# Side-chain swaps in an antibody against a nucleotidyl transferase domain protein

The target is a polymerase nucleotidyl transferase domain-containing protein from Desulfovibrionaceae.

Target sequence: MTATTQTKHPPAGLEALATQIRPVLERYGVVSASVFGSLARGEERPESDVDLLVEFDANATLLTLAGLEAELCRELGREVDVVTPRGLKKMIRPQVMAEQVRIYG

Starting antibody Fv (heavy chain H: and light chain L:, each numbered sequentially): VH: EVKLDETGGGLVQPGRPMKLSCVASGFTFSDTDMNWVRQSPEKGLEWVAQIDSKIFGGETYYSDSVKGRFTISRDDSKSSVYLQMNNLRAEDMGIYYCTSRRSWRFYWGQGTLVTVSA VL: DVVMTQTPLSLPVSLGDQASISCRSSQSLELDNGQRFLHWYLQKPGQSPKLLIYKILLRLSGVPDRFSGSGSGTDFTLKISRVEAEDLGVYFCSQYSDDSWTFGGGTKLEIK

In silico complex, binder last:
């Protein structure tokens, strides 16, 4: 997802998250990453998943995605759900695109 | 702790109806898709029906084997999902599990046995 | 619909053996076609299925590291490096996507 919309600077909590995971994103060939869901809306609870919308370079496979998710879960100590734009349900795609907060790329 | 508690199973004659209920706790029910999956010795595990969370429009989906006979529904105020089963057949016999999915975490209840016998 | 085929149907082992269970999908599971992921469940006698491994290789919290998943395309494997008594039961593979949820026929891991 190359942005066709303006991305605001992330809140201070999201900046810390972005800094922490940047090295992992770089190792897995991530082109861009945004948070969405409860974290993006400021409705996060301690048990909430971290929902990431990720664009990979052209070489990515399902194992790339699964490996990234595993390492992010380890790095953050939280459940992480990595989704690509094609992996979003059609009905939620507009909401995700509207609420997402860019954190990498 | 996630809990899914199925009730309503039992013995029913062919052609008769039965309604299953599942009460959930330990997660935000309104955010989850809910499913019924059944298990029999003949067919193993078989998905039966799904109802989306209301955020995703609350749409319902059915396997071909039950379409037109079964109806899935939910009541978010009671954290409950239901399966109305009409015109039950011998091939509908099995253990019915209520399942929830949030992201790629799949949680299952203990199951309720449905026996269809003349 | 995506048909999942497991082999073997029965896998007799001695405790401490390595076990390997195969699952083949009728369609290739690819990033570009809806993120259809392969999952593994264990069902112990008298219990419901319990998720062990999701997204081919990710162990659910609390699952021992003697369980590992691998594979791509149409061919997937669950390995148990040293079978313990608590591992006995029936293993199912499954695929899930927006348009389908299908299960393999199961592999019974049992004592020789």
């Amino acid at each position: 997802m190359t942005a066709t919309t303006q991305t605001k600077h992330p809140p201070a909590g999201l900046e810390a998250l972005a800094t922490q995971i940047r090295p992992v994103l770089e190792r897995y060939g991530v082109v861009s990453a945004s948070v969405f869901g409860s974290l993006a809306r400021g409705e996060e609870r301690p048990e909430s998943d971290v929902d990431l919308l990720v664009e990979f370079d052209a070489n990515a496979t399902l194992l790339t995605l699964a490996g990234l998710e595993a390492e992010l879960c380890r790095e953050l100590g939280r459940e992480v759900d990595v989704v690509t734009p094609r992996g979003l349900k059609k009905m939620i795609r507009p909401q995700v695109m509207a609420e997402q907060v860019r954190i990498y790329g | 702790e996630v809990k899914l508690d199925e009730t309503g199973g039992g013995l029913v004659q062919p052609g008769r109806p039965m309604k299953l209920s599942c009460v959930a706790s330990g997660f935000t029910f309104s955010d989850t898709d809910m499913n019924w999956v059944r298990q029999s010795p003949e067919k193993g595990l078989e998905w039966v029906a799904q109802i989306d969370s209301k955020i995703f429009g609350g749409e319902t989906y059915y396997s071909d084997s039950v379409k037109g006979r079964f109806t899935i529904s939910r009541d978010d105020s009671k954290s409950s999902v239901y399966l109305q089963m009409n015109n039950l057949r011998a091939e509908d016999m099995g253990i019915y599990y209520c399942t929830s999915r949030r992201s790629w975490r799949f949680y299952w209840g203990q199951g309720t046995l449905v026996t269809v016998s003349a | 619909d995506v048909v999942m085929t497991q082999t073997p149907l029965s896998l007799p082992v001695s405790l401490g053996d390595q076990a390997s269970i195969s699952c083949r999908s009728s369609q290739s599971l690819e990033l570009d076609n809806g993120q259809r992921f392969l999952h593994w469940y264990l069902q112990k006698p008298g219990q419901s299925p319990k998720l062990l491994i999701y997204k081919i290789l990710l162990r659910l919290s609390g699952v021992p590291d003697r369980f590992s998943g691998s594979g791509s395309g149409t061919d997937f494997t669950l390995k148990i490096s040293r079978v313990e008594a608590e591992d006995l039961g029936v293993y199912f593979c499954s695929q899930y996507s927006d348009d389908s949820w299908t299960f393999g026929g199961g592999t019974k891991l049992e004592i020789k």

All structures and binding outcomes here are computed predictions, not measurements.

## Trial 1: H: tryptophan 104 to arginine, L: leucine 58 to isoleucine

How do these CDR-H3 and CDR-L2 swaps compare with the start?

Result: Predicted binding is improved, making this the current lead. H:Trp104 only grazed target Asp81, whereas arginine forms salt bridges with target Glu69 and Glu79. H:Arg102 and H:Arg105 also gain bridges, to target Asp51 and Asp49 respectively. L:Ile58 keeps target Ala70 and trades Glu69 for Ala66 along the helix. Charge matching is a plausible cause, though neither swap is isolated.

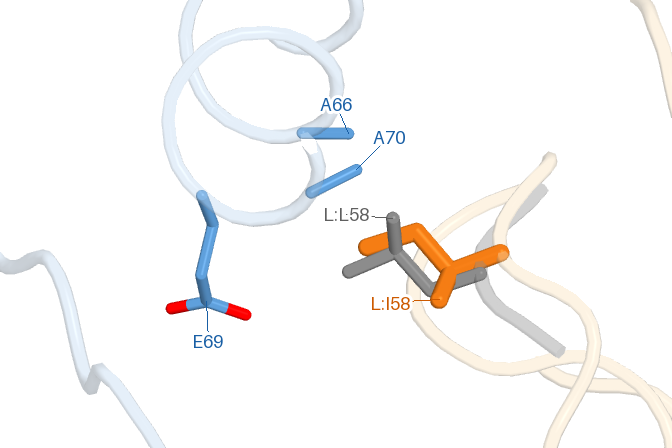
L: leucine 58 to isoleucine, with the old side chain gray, the new one orange, and target Ala66, Glu69 and Ala70 blue. These views use one predicted model apiece and draw its polar contacts as dashes; some don't hold up in repeat predictions, and the text doesn't count them.

## Trial 2: H: serine 103 to aspartate, L: glutamine 35 to leucine

What follows from an acid in CDR-H3 and a hydrophobe in CDR-L1?

Result: The pair is predicted to weaken binding, and the lead stands. Where serine made little contact, H:Asp103 sits near target Asp49, Asp51 and Asp81, probably repelling them. L:Leu35 still touches target Gly87 but cannot make glutamine's hydrogen bonds to Thr84. L:Asp32 also loses its hydrogen bond to the target Arg86 backbone.

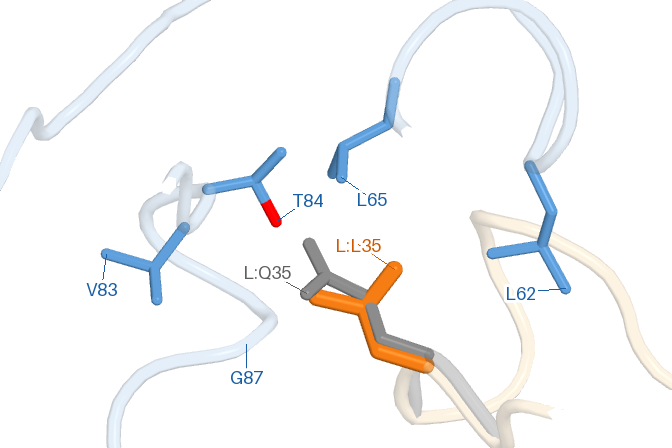
L: glutamine 35 to leucine, with target Leu62, Leu65, Val83, Thr84 and Gly87.

## Trial 3: H: glycine 57 to aspartate, L: leucine 29 to methionine

Do these CDR-H2 and CDR-L1 swaps matter?

Result: Predicted binding is essentially unchanged, so neither is kept. H:Asp57 loses glycine's faint contact with target Ile92, while L:Met29 skims target Leu62 as leucine did. Both positions appear peripheral.

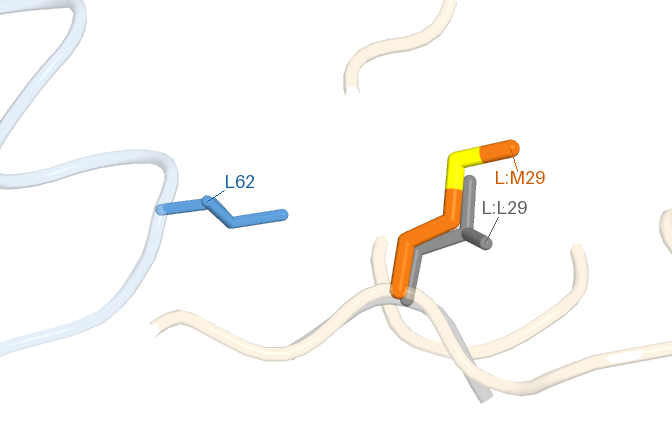
L: leucine 29 to methionine, with target Leu62.

## Trial 4: H: phenylalanine 56 to asparagine, arginine 102 to lysine, arginine 105 to asparagine

How does a polar swap in CDR-H2 combine with replacing CDR-H3 arginines?

Result: The variant ranks worse and is dropped. H:Phe56 lay against target Lys89 and Ile92, which asparagine scarcely reaches. H:Lys102 stays positive but loses arginine's salt bridges to target Asp51 and Asp81, and neutral H:Asn105 loses the bridge to Asp49. Any of these losses could contribute.

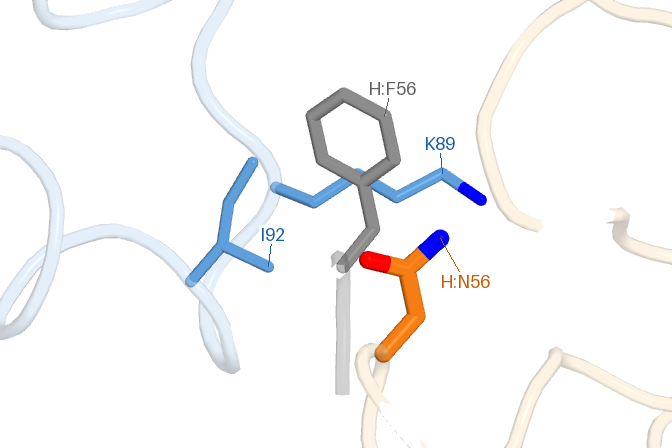
H: phenylalanine 56 to asparagine, with target Lys89 and Ile92.

## Trial 5: H: arginine 102 to threonine, L: isoleucine 58 to leucine

What happens with a shorter CDR-H3 side chain and the original CDR-L2?

Result: Predicted binding is reduced, and the lead stays. Short, uncharged H:Thr102 gives up target Asp51 and Asp81, and H:Arg105 lets go of Asp49. L:Leu58 retains target Ala70 but not Ala66. The lost charge pairing may matter, though the reversion is not assessed alone.

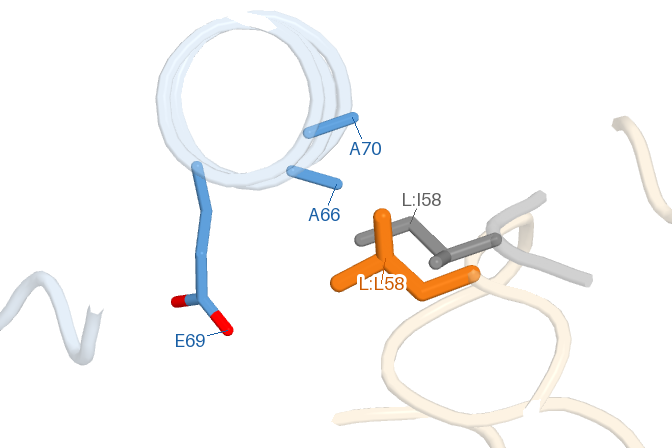
L: isoleucine 58 to leucine, with target Ala66, Glu69 and Ala70.

## Trial 6: H: phenylalanine 56 to asparagine, arginine 102 to phenylalanine

Can an aromatic ring leave CDR-H2 while another enters CDR-H3?

Result: This is expected to hurt and is not kept. H:Asn56 again loosens the packing on target Lys89 and Ile92. H:Phe102 has no charge to offer target Asp51 and Asp81 and merely brushes Glu47. The H:Arg105 bridge to target Asp49 disappears too.

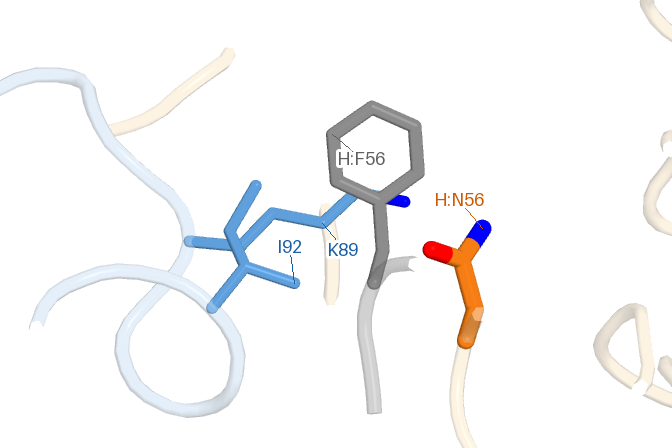
H: phenylalanine 56 to asparagine, with target Lys89 and Ile92.

## Trial 7: H: arginine 102 to lysine, arginine 105 to asparagine

How do trial 4's CDR-H3 swaps fare by themselves?

Result: They are predicted to be damaging, so the lead holds. Salt bridges to target Asp49, Asp51 and Asp81 give way to a hydrogen bond from H:Asn105 to Glu79, which H:Lys102 only grazes. The decline needs no swap at H:Phe56, suggesting that this acidic patch needs well-placed positive partners.

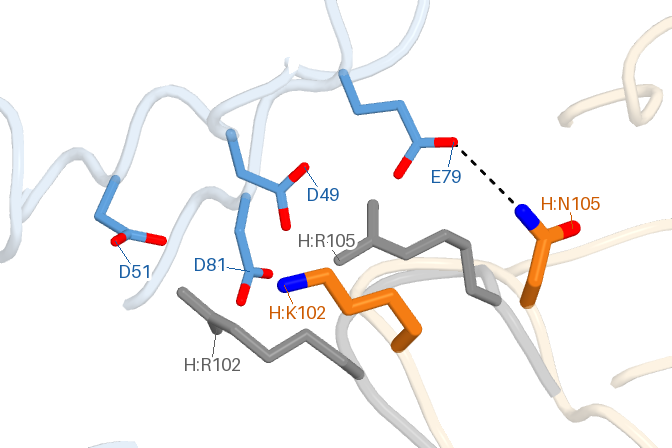
H: arginine 102 to lysine and arginine 105 to asparagine, with target Asp49, Asp51, Glu79 and Asp81.

## Trial 8: H: phenylalanine 56 to glutamate, serine 103 to lysine

What comes of a negative charge in CDR-H2 and a positive one in CDR-H3?

Result: Together they are predicted to strengthen binding, and they join the current lead. H:Glu56 gives up target Ile92 but forms a salt bridge with Lys89. H:Lys103 bridges target Asp49 and Asp51 and rests against Asp81, all of which serine left largely unengaged. H:Arg102 loses Asp51, while H:Arg104 gains a hydrogen bond to the target Val80 backbone. The contrast with aspartate in trial 2 suggests that H:103 suits a positive charge.

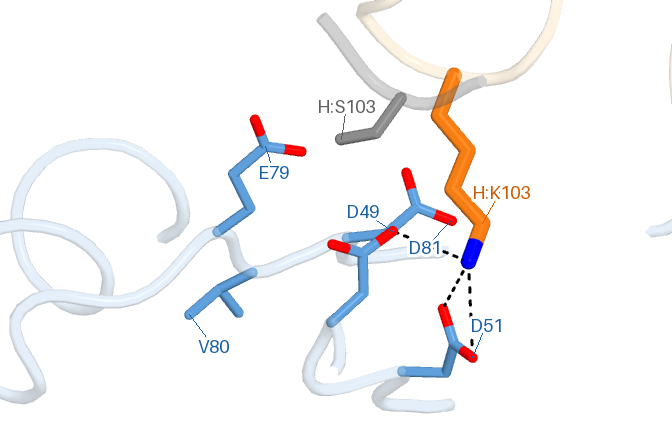
H: serine 103 to lysine, with target Asp49, Asp51, Glu79, Val80 and Asp81.

## Trial 9: H: arginine 104 to glutamate, L: leucine 29 to serine

What does a CDR-H3 charge reversal do alongside a smaller CDR-L1 residue?

Result: The pair is predicted to be tolerated, without displacing the lead. H:Glu104 loses arginine's contacts with target Glu69, Glu79 and Val80, and H:Arg105 releases Asp49. L:Ser29 still skims target Leu62. H:Glu56 trades its Lys89 bridge for hydrogen bonds to the target backbone at Met91 and Ile92, which may compensate. H:Arg104 thus seems dispensable here.

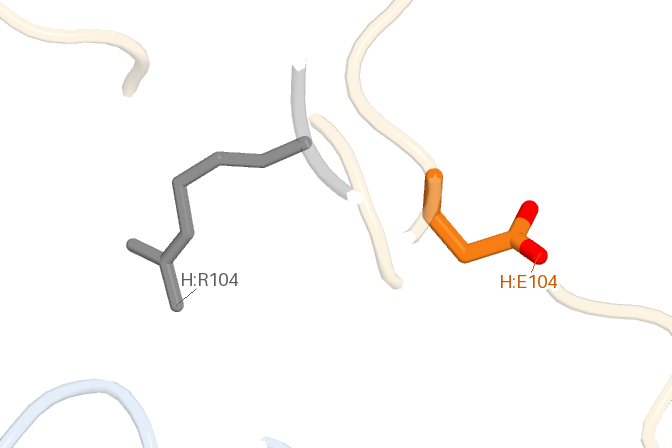
H: arginine 104 to glutamate, with the old binder laid onto the new pose and no target residue near enough to draw.

## Trial 10: H: serine 53 to aspartate, glutamate 56 to asparagine, L: aspartate 98 to phenylalanine

How do polar CDR-H2 swaps combine with a ring in CDR-L3?

Result: The set is expected to help and becomes the current lead. L:Asp98 touched only target Lys89, whereas phenylalanine spreads across the Gly87, Leu88 and Lys89 stretch. H:Asn56 stays against Lys89 without the salt bridge, and H:Ile55 gains packing on target Ile92. H:Asp53, like serine, makes no stable contact. Broader packing may explain the gain, but no swap is isolated.

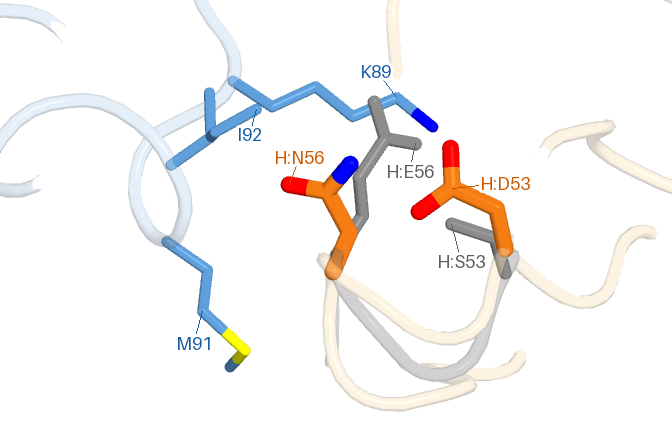
H: glutamate 56 to asparagine and serine 53 to aspartate, with target Lys89, Met91 and Ile92.

## Trial 11: H: isoleucine 55 to tyrosine, L: leucine 57 to tryptophan

What do larger aromatics do in CDR-H2 and CDR-L2?

Result: The variant ranks far worse and is discarded. H:Ile55 packed against target Ile92, and L:Leu57 against Leu63 and Ala66. The rings may be too bulky for these helical surfaces, but the variant has no reliable modelled placement to confirm that.

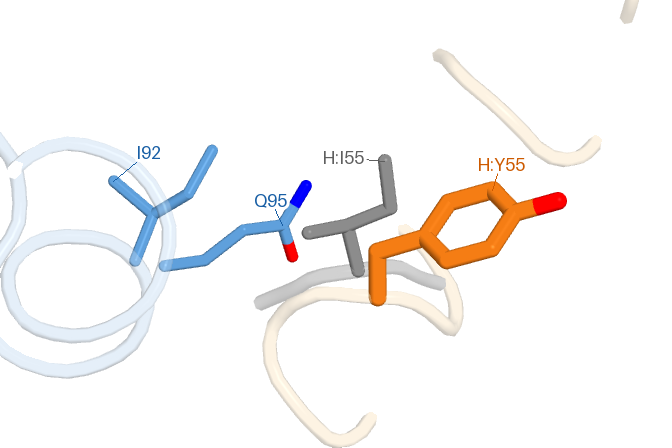
H: isoleucine 55 to tyrosine, with the variant laid onto the earlier design's pose beside target Ile92 and Gln95.

## Trial 12: H: arginine 105 to isoleucine, L: leucine 31 to methionine, asparagine 33 to aspartate

How does a CDR-H3 hydrophobe fare with modest CDR-L1 swaps?

Result: Predicted binding is greatly reduced, and the lead remains. H:Ile105 forfeits arginine's salt bridges to target Asp49 and Glu79. L:Met31 preserves leucine's packing on target Phe56, Ala60, Thr61, Leu62 and Leu65, adding Thr84. L:33 has no lasting contact either way. The lost arginine is the likeliest cause, by inference.

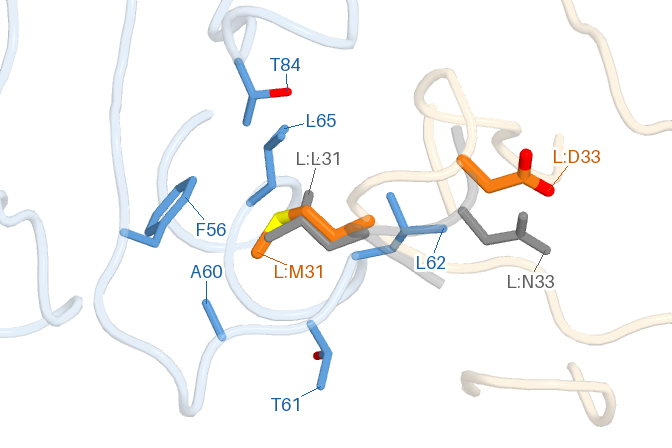
L: leucine 31 to methionine and asparagine 33 to aspartate, with target Phe56, Ala60, Thr61, Leu62, Leu65 and Thr84.

## Trial 13: L: phenylalanine 37 to isoleucine, tyrosine 96 to histidine

What follows from smaller side chains in CDR-L1 and CDR-L3?

Result: These swaps are predicted to be advantageous and enter the current lead. L:Phe37 packed against target Leu62 and Leu65, yet isoleucine only brushes Leu62. Neither residue at L:96 engages the target consistently. The contacts do not explain the gain.

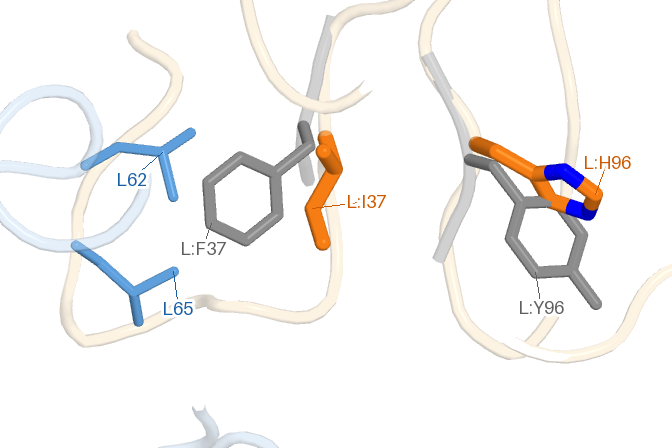
L: phenylalanine 37 to isoleucine and tyrosine 96 to histidine, with target Leu62 and Leu65.

## Trial 14: H: arginine 102 to lysine, L: asparagine 33 to aspartate

How does the current lead respond to these CDR-H3 and CDR-L1 swaps?

Result: It ranks about the same, and neither is adopted. Neither position holds the target before or after. H:Arg102 has lost its earlier role, perhaps because H:Lys103 now serves the target's aspartates.

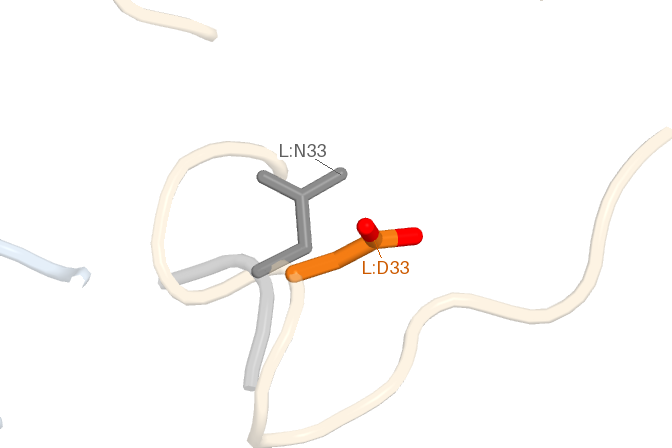
L: asparagine 33 to aspartate, with no target residue near enough to draw.

## Trial 15: H: arginine 101 to asparagine, arginine 102 to lysine

Does reducing the positive charge of CDR-H3 here make a difference?

Result: Predicted binding is about level, leaving the lead in place. H:Asn101 removes a like charge near target Lys89 but makes no stable contact, and H:102 remains unengaged. That repulsion apparently costs little.

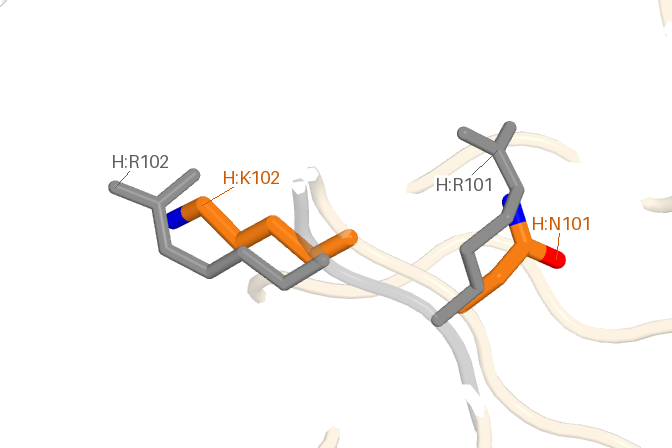
H: arginine 101 to asparagine and arginine 102 to lysine, with no target residue near enough to draw.

## What this target wants from a binder

The best design comes from trial 13. It ranks far better than the start in predicted binding, with a confidently modelled interface. It carries H:Asp53, H:Asn56, H:Lys103, H:Arg104, L:Ile37, L:Ile58, L:His96 and L:Phe98.

Final sequence: VH: EVKLDETGGGLVQPGRPMKLSCVASGFTFSDTDMNWVRQSPEKGLEWVAQIDDKINGGETYYSDSVKGRFTISRDDSKSSVYLQMNNLRAEDMGIYYCTSRRKRRFYWGQGTLVTVSA VL: DVVMTQTPLSLPVSLGDQASISCRSSQSLELDNGQRILHWYLQKPGQSPKLLIYKILIRLSGVPDRFSGSGSGTDFTLKISRVEAEDLGVYFCSQHSFDSWTFGGGTKLEIK

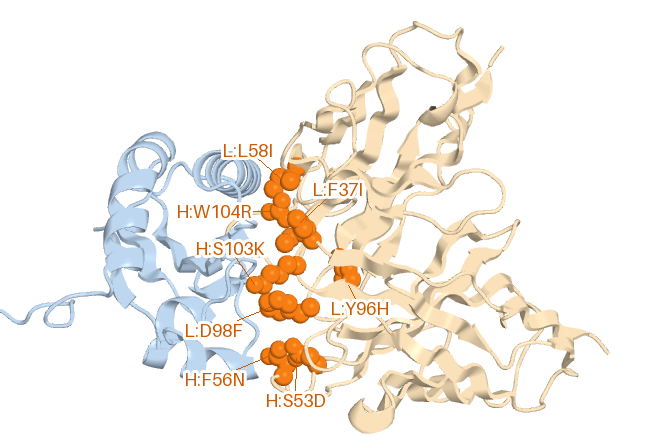
The whole final complex, with the target pale blue, the binder pale orange, and side chains differing from the start as orange spheres.

The predictions favor long, positive side chains facing the target's acidic patch of Asp49, Asp51, Glu69, Glu79 and Asp81. H:Lys103 and H:Arg105 have the best support. H:Arg104 pairs there too but appears replaceable, and L:Lys55 does so but was never varied.

Around target Lys89, the favored design keeps the untested acids H:Asp33 and H:Asp52, with L:Phe98 covering the adjacent stretch. Aliphatic side chains supply much of the remaining packing: L:Leu31, L:Ile56, L:Leu57 and L:Ile58 along the target surface from Ala60 to Ala70, and H:Ile55 on Ile92.

The predictions argue against an acid at H:103, a neutral residue at H:105, large aromatics at H:55 and L:57 together, and removing H:Arg102 while it still pairs with the target's aspartates. Since swaps always came in groups, each single-position preference remains an inference.